# A nanobody against a DUF1330 domain-containing protein

The starting design was a 120-residue nanobody that sat against a largely helical face of its target, a DUF1330 domain-containing protein, using all three CDR loops and part of its framework.

Target sequence: MPAAYALAHLHGRSPHPDVIEYLERIQATLDPFHGRFLIHGDTLEVVEGEWPGSVVLIEFPGGMADAREWYASPAYQDILALRTDHTDGDVILADGVGPGYDPLERAEKLRSADPTGYAR

Starting nanobody: QWQLVESGGGLVQAGGSLRLSCTASGFTVDIAVMAWYRQTAGNEREWVAFILTSGRTNYAKSVKGRFTISRDNAKNTVYLQMNSLKPEDTAVYYCATFTMRRRGGPERHWGQGTPVTVSS

Modelled complex:
């Protein structure tokens, strides 16, 4: 079963005591769903386009069901406003790919759907 | 229109047990995250137990091993079995449900509460 991810693009104001409390409490909300931080970025390099702010990446080895249940859980929802009242950004939940995933699968899918429409 | 109705609260001596019930109407409990919260005087409501749509349960540290949340889909009811009650468990207990919206995250809905008093 492929892992799932919570990916956040966050940009915000100076630290607020609520944001500090959020950071102190968030891992406890993740633990029942086996969530773990992979990126909690103070450091990133923008190689194309713009990315004002920071990135957070959290992995759920149990897959999208765990990620969805975490986000909807009372434990997480009770701390959510501590971040969202003081931080702007977007958060998504996304499936990972399995081991052995080959990008050619995507290319074939796109070619089959509309092989000429992409050029136009 | 949907509704949550709690029952089963009352006065009990320390060491005793109570079973709280929360009957839902207007939706089925198996498609929502259901939770029990409690509120002591002068404090915010805090979750004590929740059950996810998957059936997975979680408990606050202060009640783990003493309280059990369960769901009876045929009766559209969620229960909180409270054993080994302590005076610190004295509170108004609220049933809550969380529904996910496409935007703005989950919407939280409350019952009217059922008071529990644990005498020493």

Numbering runs sequentially along each chain, not by an antibody scheme, and residues belong to the nanobody unless marked as the target's. Val33, Tyr37, Trp47, Phe50 and Phe98 gathered around target Pro74. On one side, CDR2 covered target Pro32 and Phe33 and reached the target's acidic Asp66 and Glu69. On the other, CDR3 met target Gln77 and Asp78.

Every structure described here, and every gain, loss or lack of change, is a computed estimate rather than a measurement.

## CDR2 and the target's acidic patch

The first candidate combined Arg56→His with Met100→Val and scored below the starting design. Arg56 had formed salt bridges with target Asp66 and Glu69, lain against target Phe33 and hydrogen-bonded to the backbone of target Pro32. Met100 had touched target Ala72. Histidine is shorter than arginine and mostly uncharged, so it probably served the acidic pair poorly, but the complex could not be modelled reliably and neither mutation was isolated.

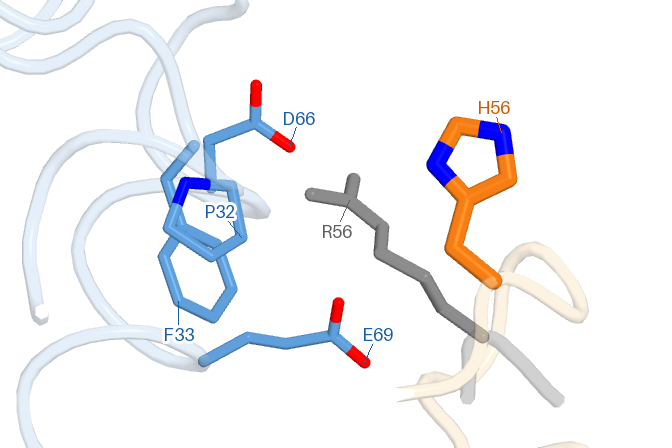
Arg56→His is shown with the old side chain in gray, the new in orange, and target Pro32, Phe33, Asp66 and Glu69 in blue. These views use one predicted model apiece and draw its polar contacts as dashes; the text follows the consensus of the predictions, so the two can differ.

Leu52→Phe, in CDR2, was predicted to be very harmful. Leucine had rested against target Phe33 and Glu69. No dependable placement emerged for the mutant, so crowding by the larger ring was only a plausible explanation.

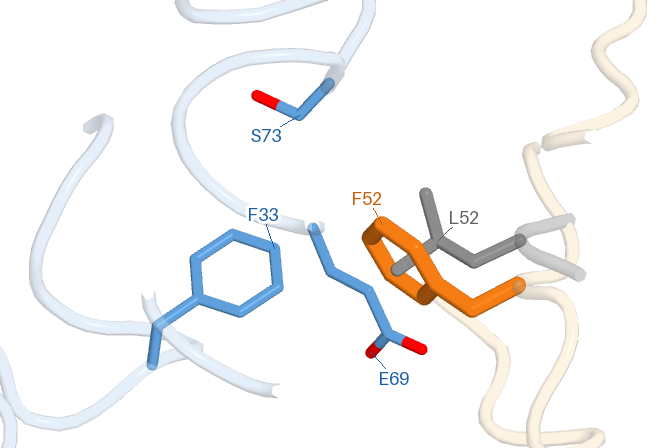
Leu52→Phe is shown beside target Phe33, Glu69 and Ser73.

Pairing Ala35→Ser with Arg56→His gave a candidate that scored far below the start. Ala35, in CDR1, had only grazed target Pro74, and the new binding geometry was uncertain. Loss of the arginine's salt bridges was again a suspect, although a hydroxyl beside the nonpolar proline may have added a cost.

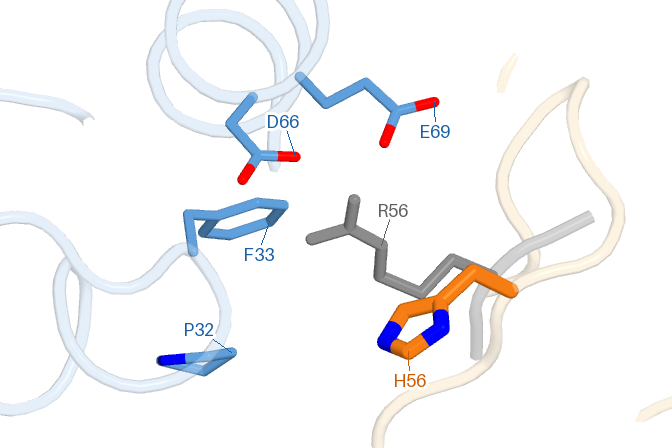
Arg56→His is overlaid on the earlier design's pose, near target Pro32, Phe33, Asp66 and Glu69.

## The rim of the interface

Asp30→Ser together with Gly105→Pro outperformed the start in silico and became the running best. Position 30, in CDR1, made no lasting target contact with either side chain. In CDR3, Pro105 reached target Leu80, where glycine had made no steady contact, while Trp47 lost its touch on target Pro74. Proline offers nonpolar surface and restricts a loop's backbone, either of which could have helped, but its contribution was not separated from that of Ser30.

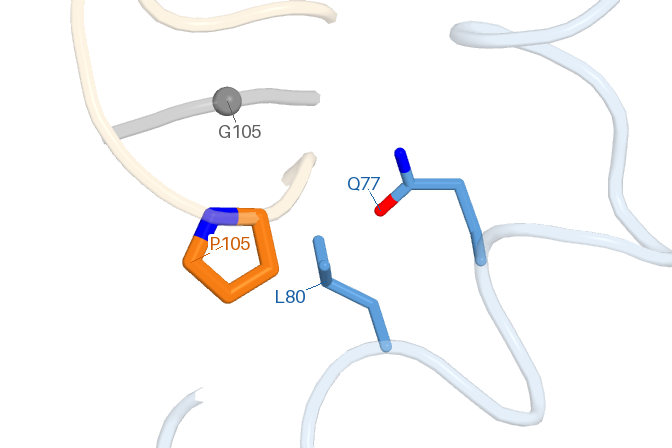
Gly105→Pro is shown with target Gln77 and Leu80.

Asn58→Val, added to that design, was predicted to be helpful and was also carried forward. Both side chains lay against target Pro32 from the end of CDR2. The likely difference was chemical, since a proline ring is better matched by a hydrocarbon than by an amide that needs hydrogen-bond partners.

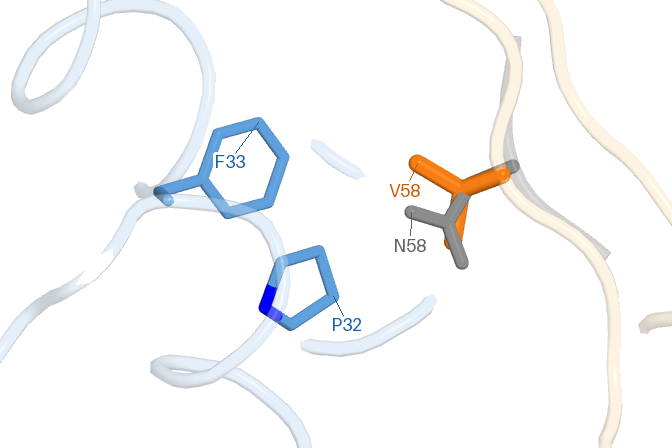
Asn58→Val appears next to target Pro32 and Phe33.

## Around target Pro74 and Phe33

The candidate with Val33→Thr and Leu52→Ser scored about level with the running best and was not kept. Threonine, similar in shape to valine, preserved the contact with target Pro74. Ser52 gave up target Phe33 but hydrogen-bonded to target Glu69, and Phe98 gained a contact with target Gln77. These gains may have offset the lost nonpolar packing.

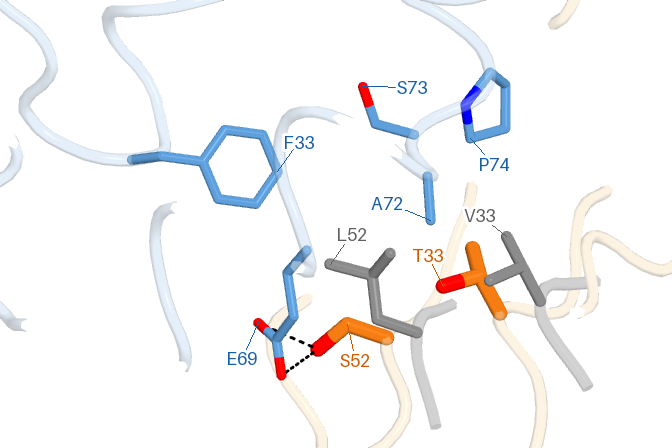
Leu52→Ser and Val33→Thr are shown among target Phe33, Glu69, Ala72, Ser73 and Pro74.

Phe50→Leu was expected to give a much weaker binder. This CDR2 ring had spanned target Ser73, Pro74 and Ala75 at the center of the site. The mutant could not be positioned with confidence, but leucine presumably lacked the broad, flat surface needed to cover that stretch.

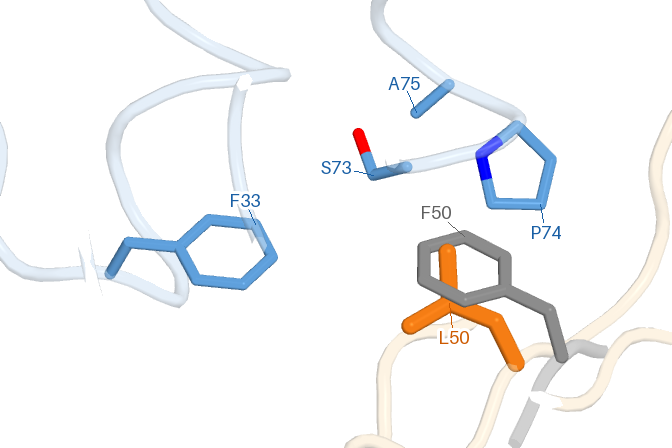
Phe50→Leu is drawn with target Phe33, Ser73, Pro74 and Ala75.

Leu52→Phe combined with Phe98→Tyr underperformed by a wide margin in silico. Phe52 touched target Ser73 as well as target Phe33 and Glu69, and Tyr98 kept the CDR3 contact with target Pro74, so the contacts alone did not explain the drop. Leu52→Phe had already been very harmful by itself, making it the likelier cause.

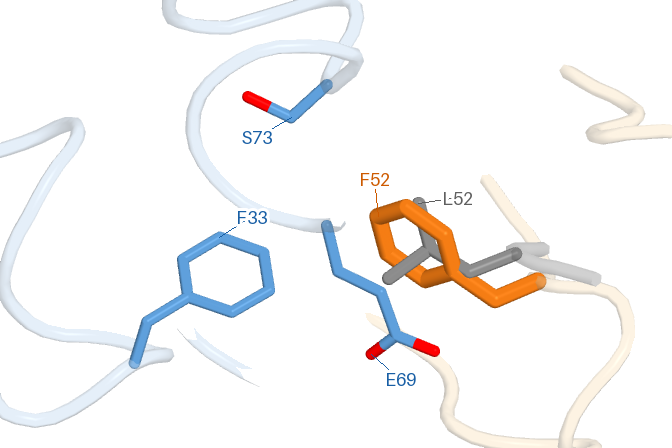
Leu52→Phe is seen against target Phe33, Glu69 and Ser73.

## CDR3 along the target helix

Thr53→Asp with Pro106→Ser was predicted to be harmless but no improvement, and the running best stood. Pro106 had simply leaned on target Gln77, whereas serine added hydrogen bonds to it through both backbone and side chain. Met100 also reached that glutamine, and Arg103 gained a salt bridge with target Asp90 and a hydrogen bond to the backbone of target Gly89. In CDR2, however, Asp53 put a negative charge near target Glu69, which threonine had scarcely touched. Repulsion there may have cancelled a benefit in CDR3.

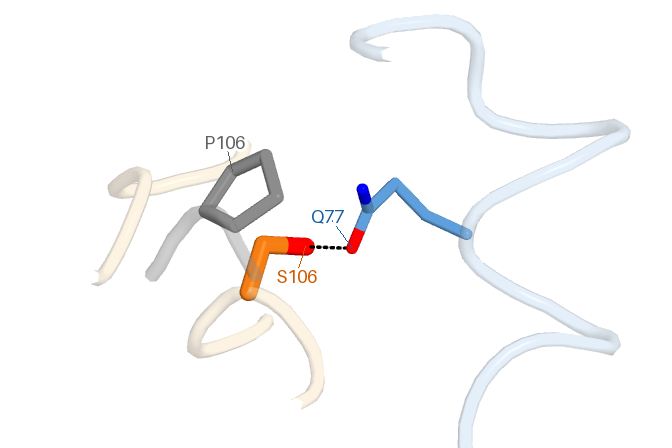
Pro106→Ser is shown beside target Gln77.

Pro106→Ala alone scored above the running best and replaced it. Alanine stayed against target Gln77 and added a hydrogen bond to it through its own backbone. Pro105 gained a contact with target Ala81, while Arg108 lost a hydrogen bond to the backbone of target Gln77. Unlike proline, both alanine and serine have a backbone NH to donate, which suggested that freeing the backbone was the useful change.

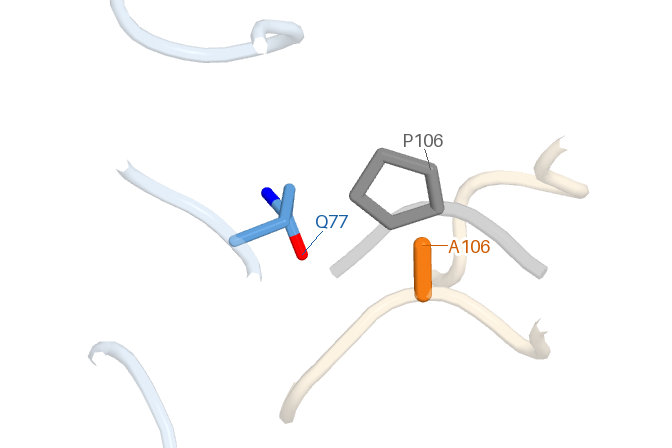
Pro106→Ala is shown beside target Gln77.

Arg108→Tyr made little predicted difference and was not adopted. Arginine had formed a salt bridge with target Asp78. Tyrosine instead hydrogen-bonded to that side chain and to the backbone of target Gln77 and Asp78, and lay against the glutamine. Neutral polar contacts apparently could stand in for the charged pair.

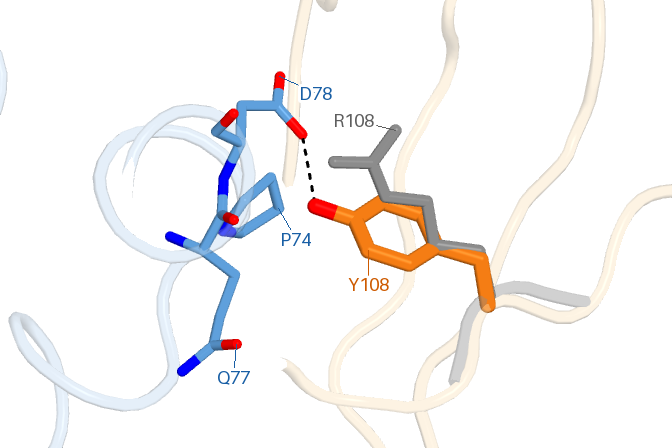
Arg108→Tyr appears with target Pro74, Gln77 and Asp78.

## CDR2 over target Phe33 and Glu69

Arg56→Tyr scored far below the running best. Tyrosine touched only target Pro32, giving up target Phe33 and the salt bridges to target Asp66 and Glu69. The nanobody also shifted: Val33 moved from target Pro74 to target Glu69, and Tyr37 lost target Asp78, which Trp47 now met. The exchange tolerated at position 108 thus seemed to remove an anchoring charge here.

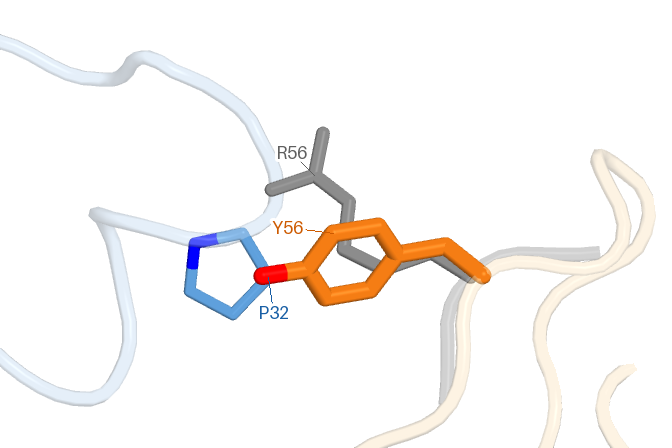
Arg56→Tyr is shown near target Pro32, with the old binder overlaid on the new pose.

Leu52→Tyr was predicted to be strongly harmful. It kept leucine's partners and added a hydrogen bond to the backbone of target Glu69, but Phe50 lost contact with target Ala75. As with phenylalanine, a bulky ring may have kept neighboring residues from seating well.

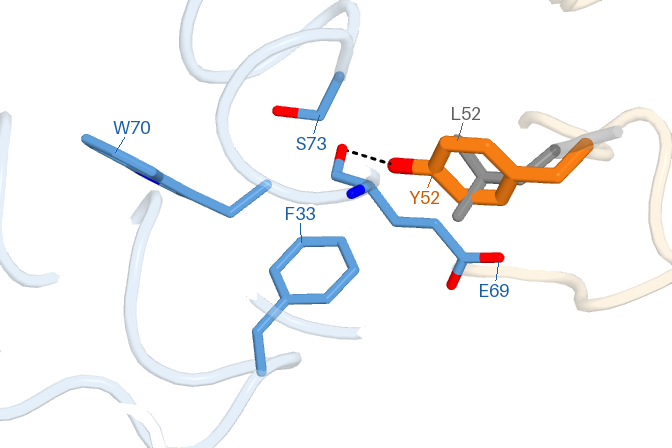
Leu52→Tyr is drawn among target Phe33, Glu69, Trp70 and Ser73.

With Leu52→Lys, the nanobody was expected to be a far weaker binder. Despite the nearby acids, lysine formed no salt bridge. It stayed on target Phe33 and hydrogen-bonded to the backbone of target Pro32. Thr53 replaced Ser54 in bonding to target Glu69, Val33 left target Pro74, and Tyr37 no longer lay against target Asp78. Accommodating the long side chain apparently disturbed the center of the interface.

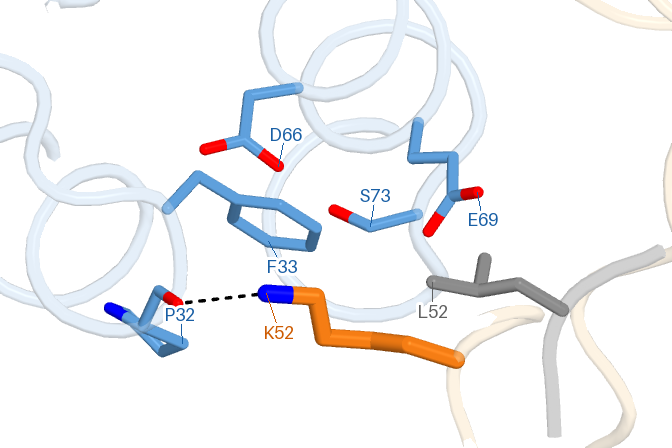
Leu52→Lys is shown with target Pro32, Phe33, Asp66, Glu69 and Ser73.

The double mutation Leu52→Tyr and Arg108→Thr greatly underperformed in silico and yielded no trustworthy model of the complex. Threonine could not have kept the salt bridge to target Asp78, but Tyr52 had been so costly alone that little could be concluded about position 108.

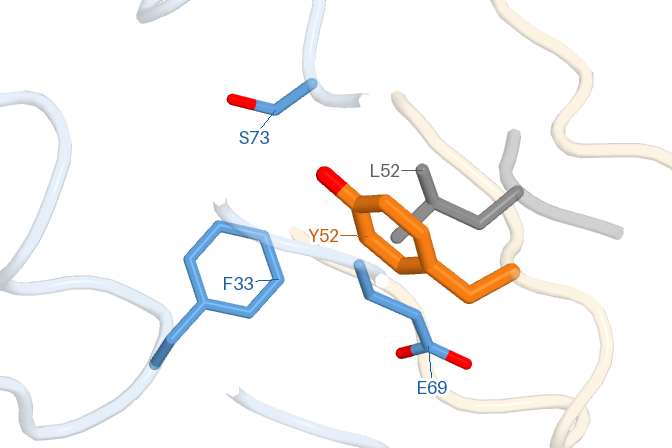
Leu52→Tyr appears beside target Phe33, Glu69 and Ser73.

## CDR1 facing target Pro74

Ala35→Met scored below the running best. Alanine by now sat against target Pro74, and methionine did the same. Phe98 gained a contact with target Ser73, while Phe50 lost one with target Phe33, suggesting that the extra bulk displaced the surrounding aromatic rings.

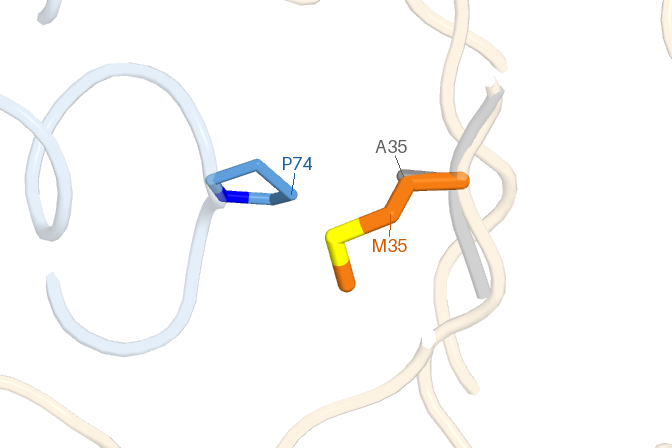
Ala35→Met is shown against target Pro74.

A large predicted loss followed Val33→Tyr. Valine had helped enclose target Pro74, whereas tyrosine lay on target Ala72 instead. Since threonine had kept the proline contact, this position appeared to suit a compact, branched side chain.

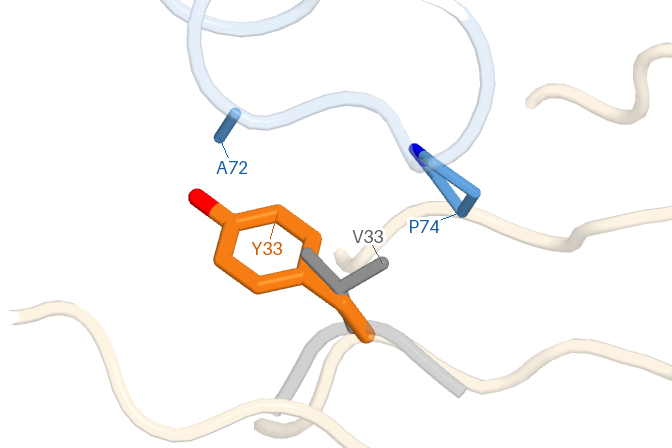
Val33→Tyr is drawn with target Ala72 and Pro74.

## CDR2 beside the target loop

Val58→Ile scored on a par with the running best, and valine was retained. Isoleucine covered target Pro32 as valine had. Elsewhere, Ser54 and Arg108 gained hydrogen bonds while Phe50 lost target Phe33. Either branched hydrocarbon seemed adequate here.

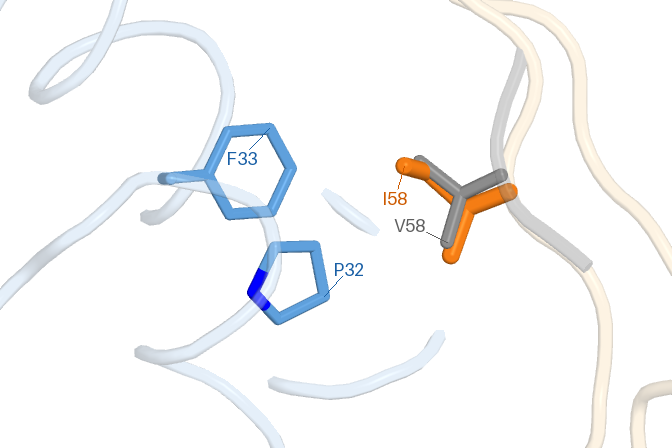
Val58→Ile appears next to target Pro32 and Phe33.

Leu52→Asn underperformed the running best in silico. Asparagine hydrogen-bonded to target Glu69 but gave up target Phe33, and Arg56 regained its bond to the backbone of target Pro32. Serine had made a similar trade without a net penalty, though in an earlier design and alongside a second mutation. The contacts did not settle why the two differed.

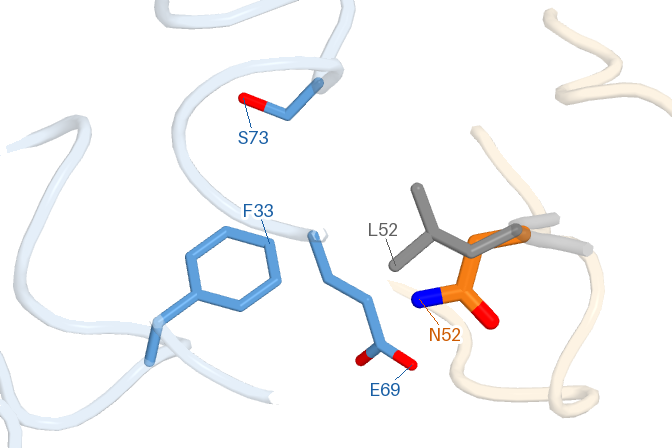
Leu52→Asn is shown with target Phe33, Glu69 and Ser73.

## The whole interface

The best design overall carried Asp30→Ser, Asn58→Val, Gly105→Pro and Pro106→Ala. It scored far above the start, and its interface was predicted with confidence.

Final nanobody: QWQLVESGGGLVQAGGSLRLSCTASGFTVSIAVMAWYRQTAGNEREWVAFILTSGRTVYAKSVKGRFTISRDNAKNTVYLQMNSLKPEDTAVYYCATFTMRRRGPAERHWGQGTPVTVSS

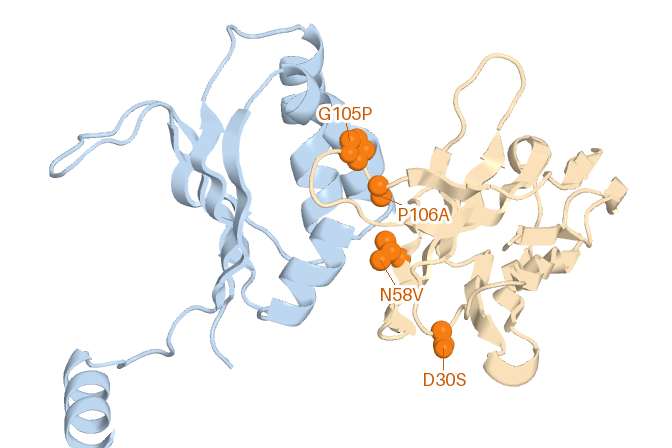
The final complex is shown with the target in pale blue, the nanobody in pale orange, and side chains that differ from the start as orange spheres.

The predictions favored a snug enclosure for target Pro74, with compact side chains at positions 33 and 35 and aromatic rings at 50 and 98. Alongside it, framework Trp47 met target Ala75 and Tyr37 bonded to target Asp78. In CDR2, they favored arginine at 56 for target Asp66 and Glu69, leucine at 52 against target Phe33, and valine or isoleucine at 58 over target Pro32.

In CDR3, the preferred design placed proline at 105 against the target helix and alanine at 106, with its backbone free to bond to target Gln77. Arg103 paired with target Asp90, and either arginine or tyrosine at 108 served target Asp78.

The changes to avoid, by these predictions, were replacing Arg56, trading the ring at 50 for leucine, adding bulk at 33 or 35, and above all putting an aromatic or long side chain at 52, where smaller polar residues cost less but brought no net gain.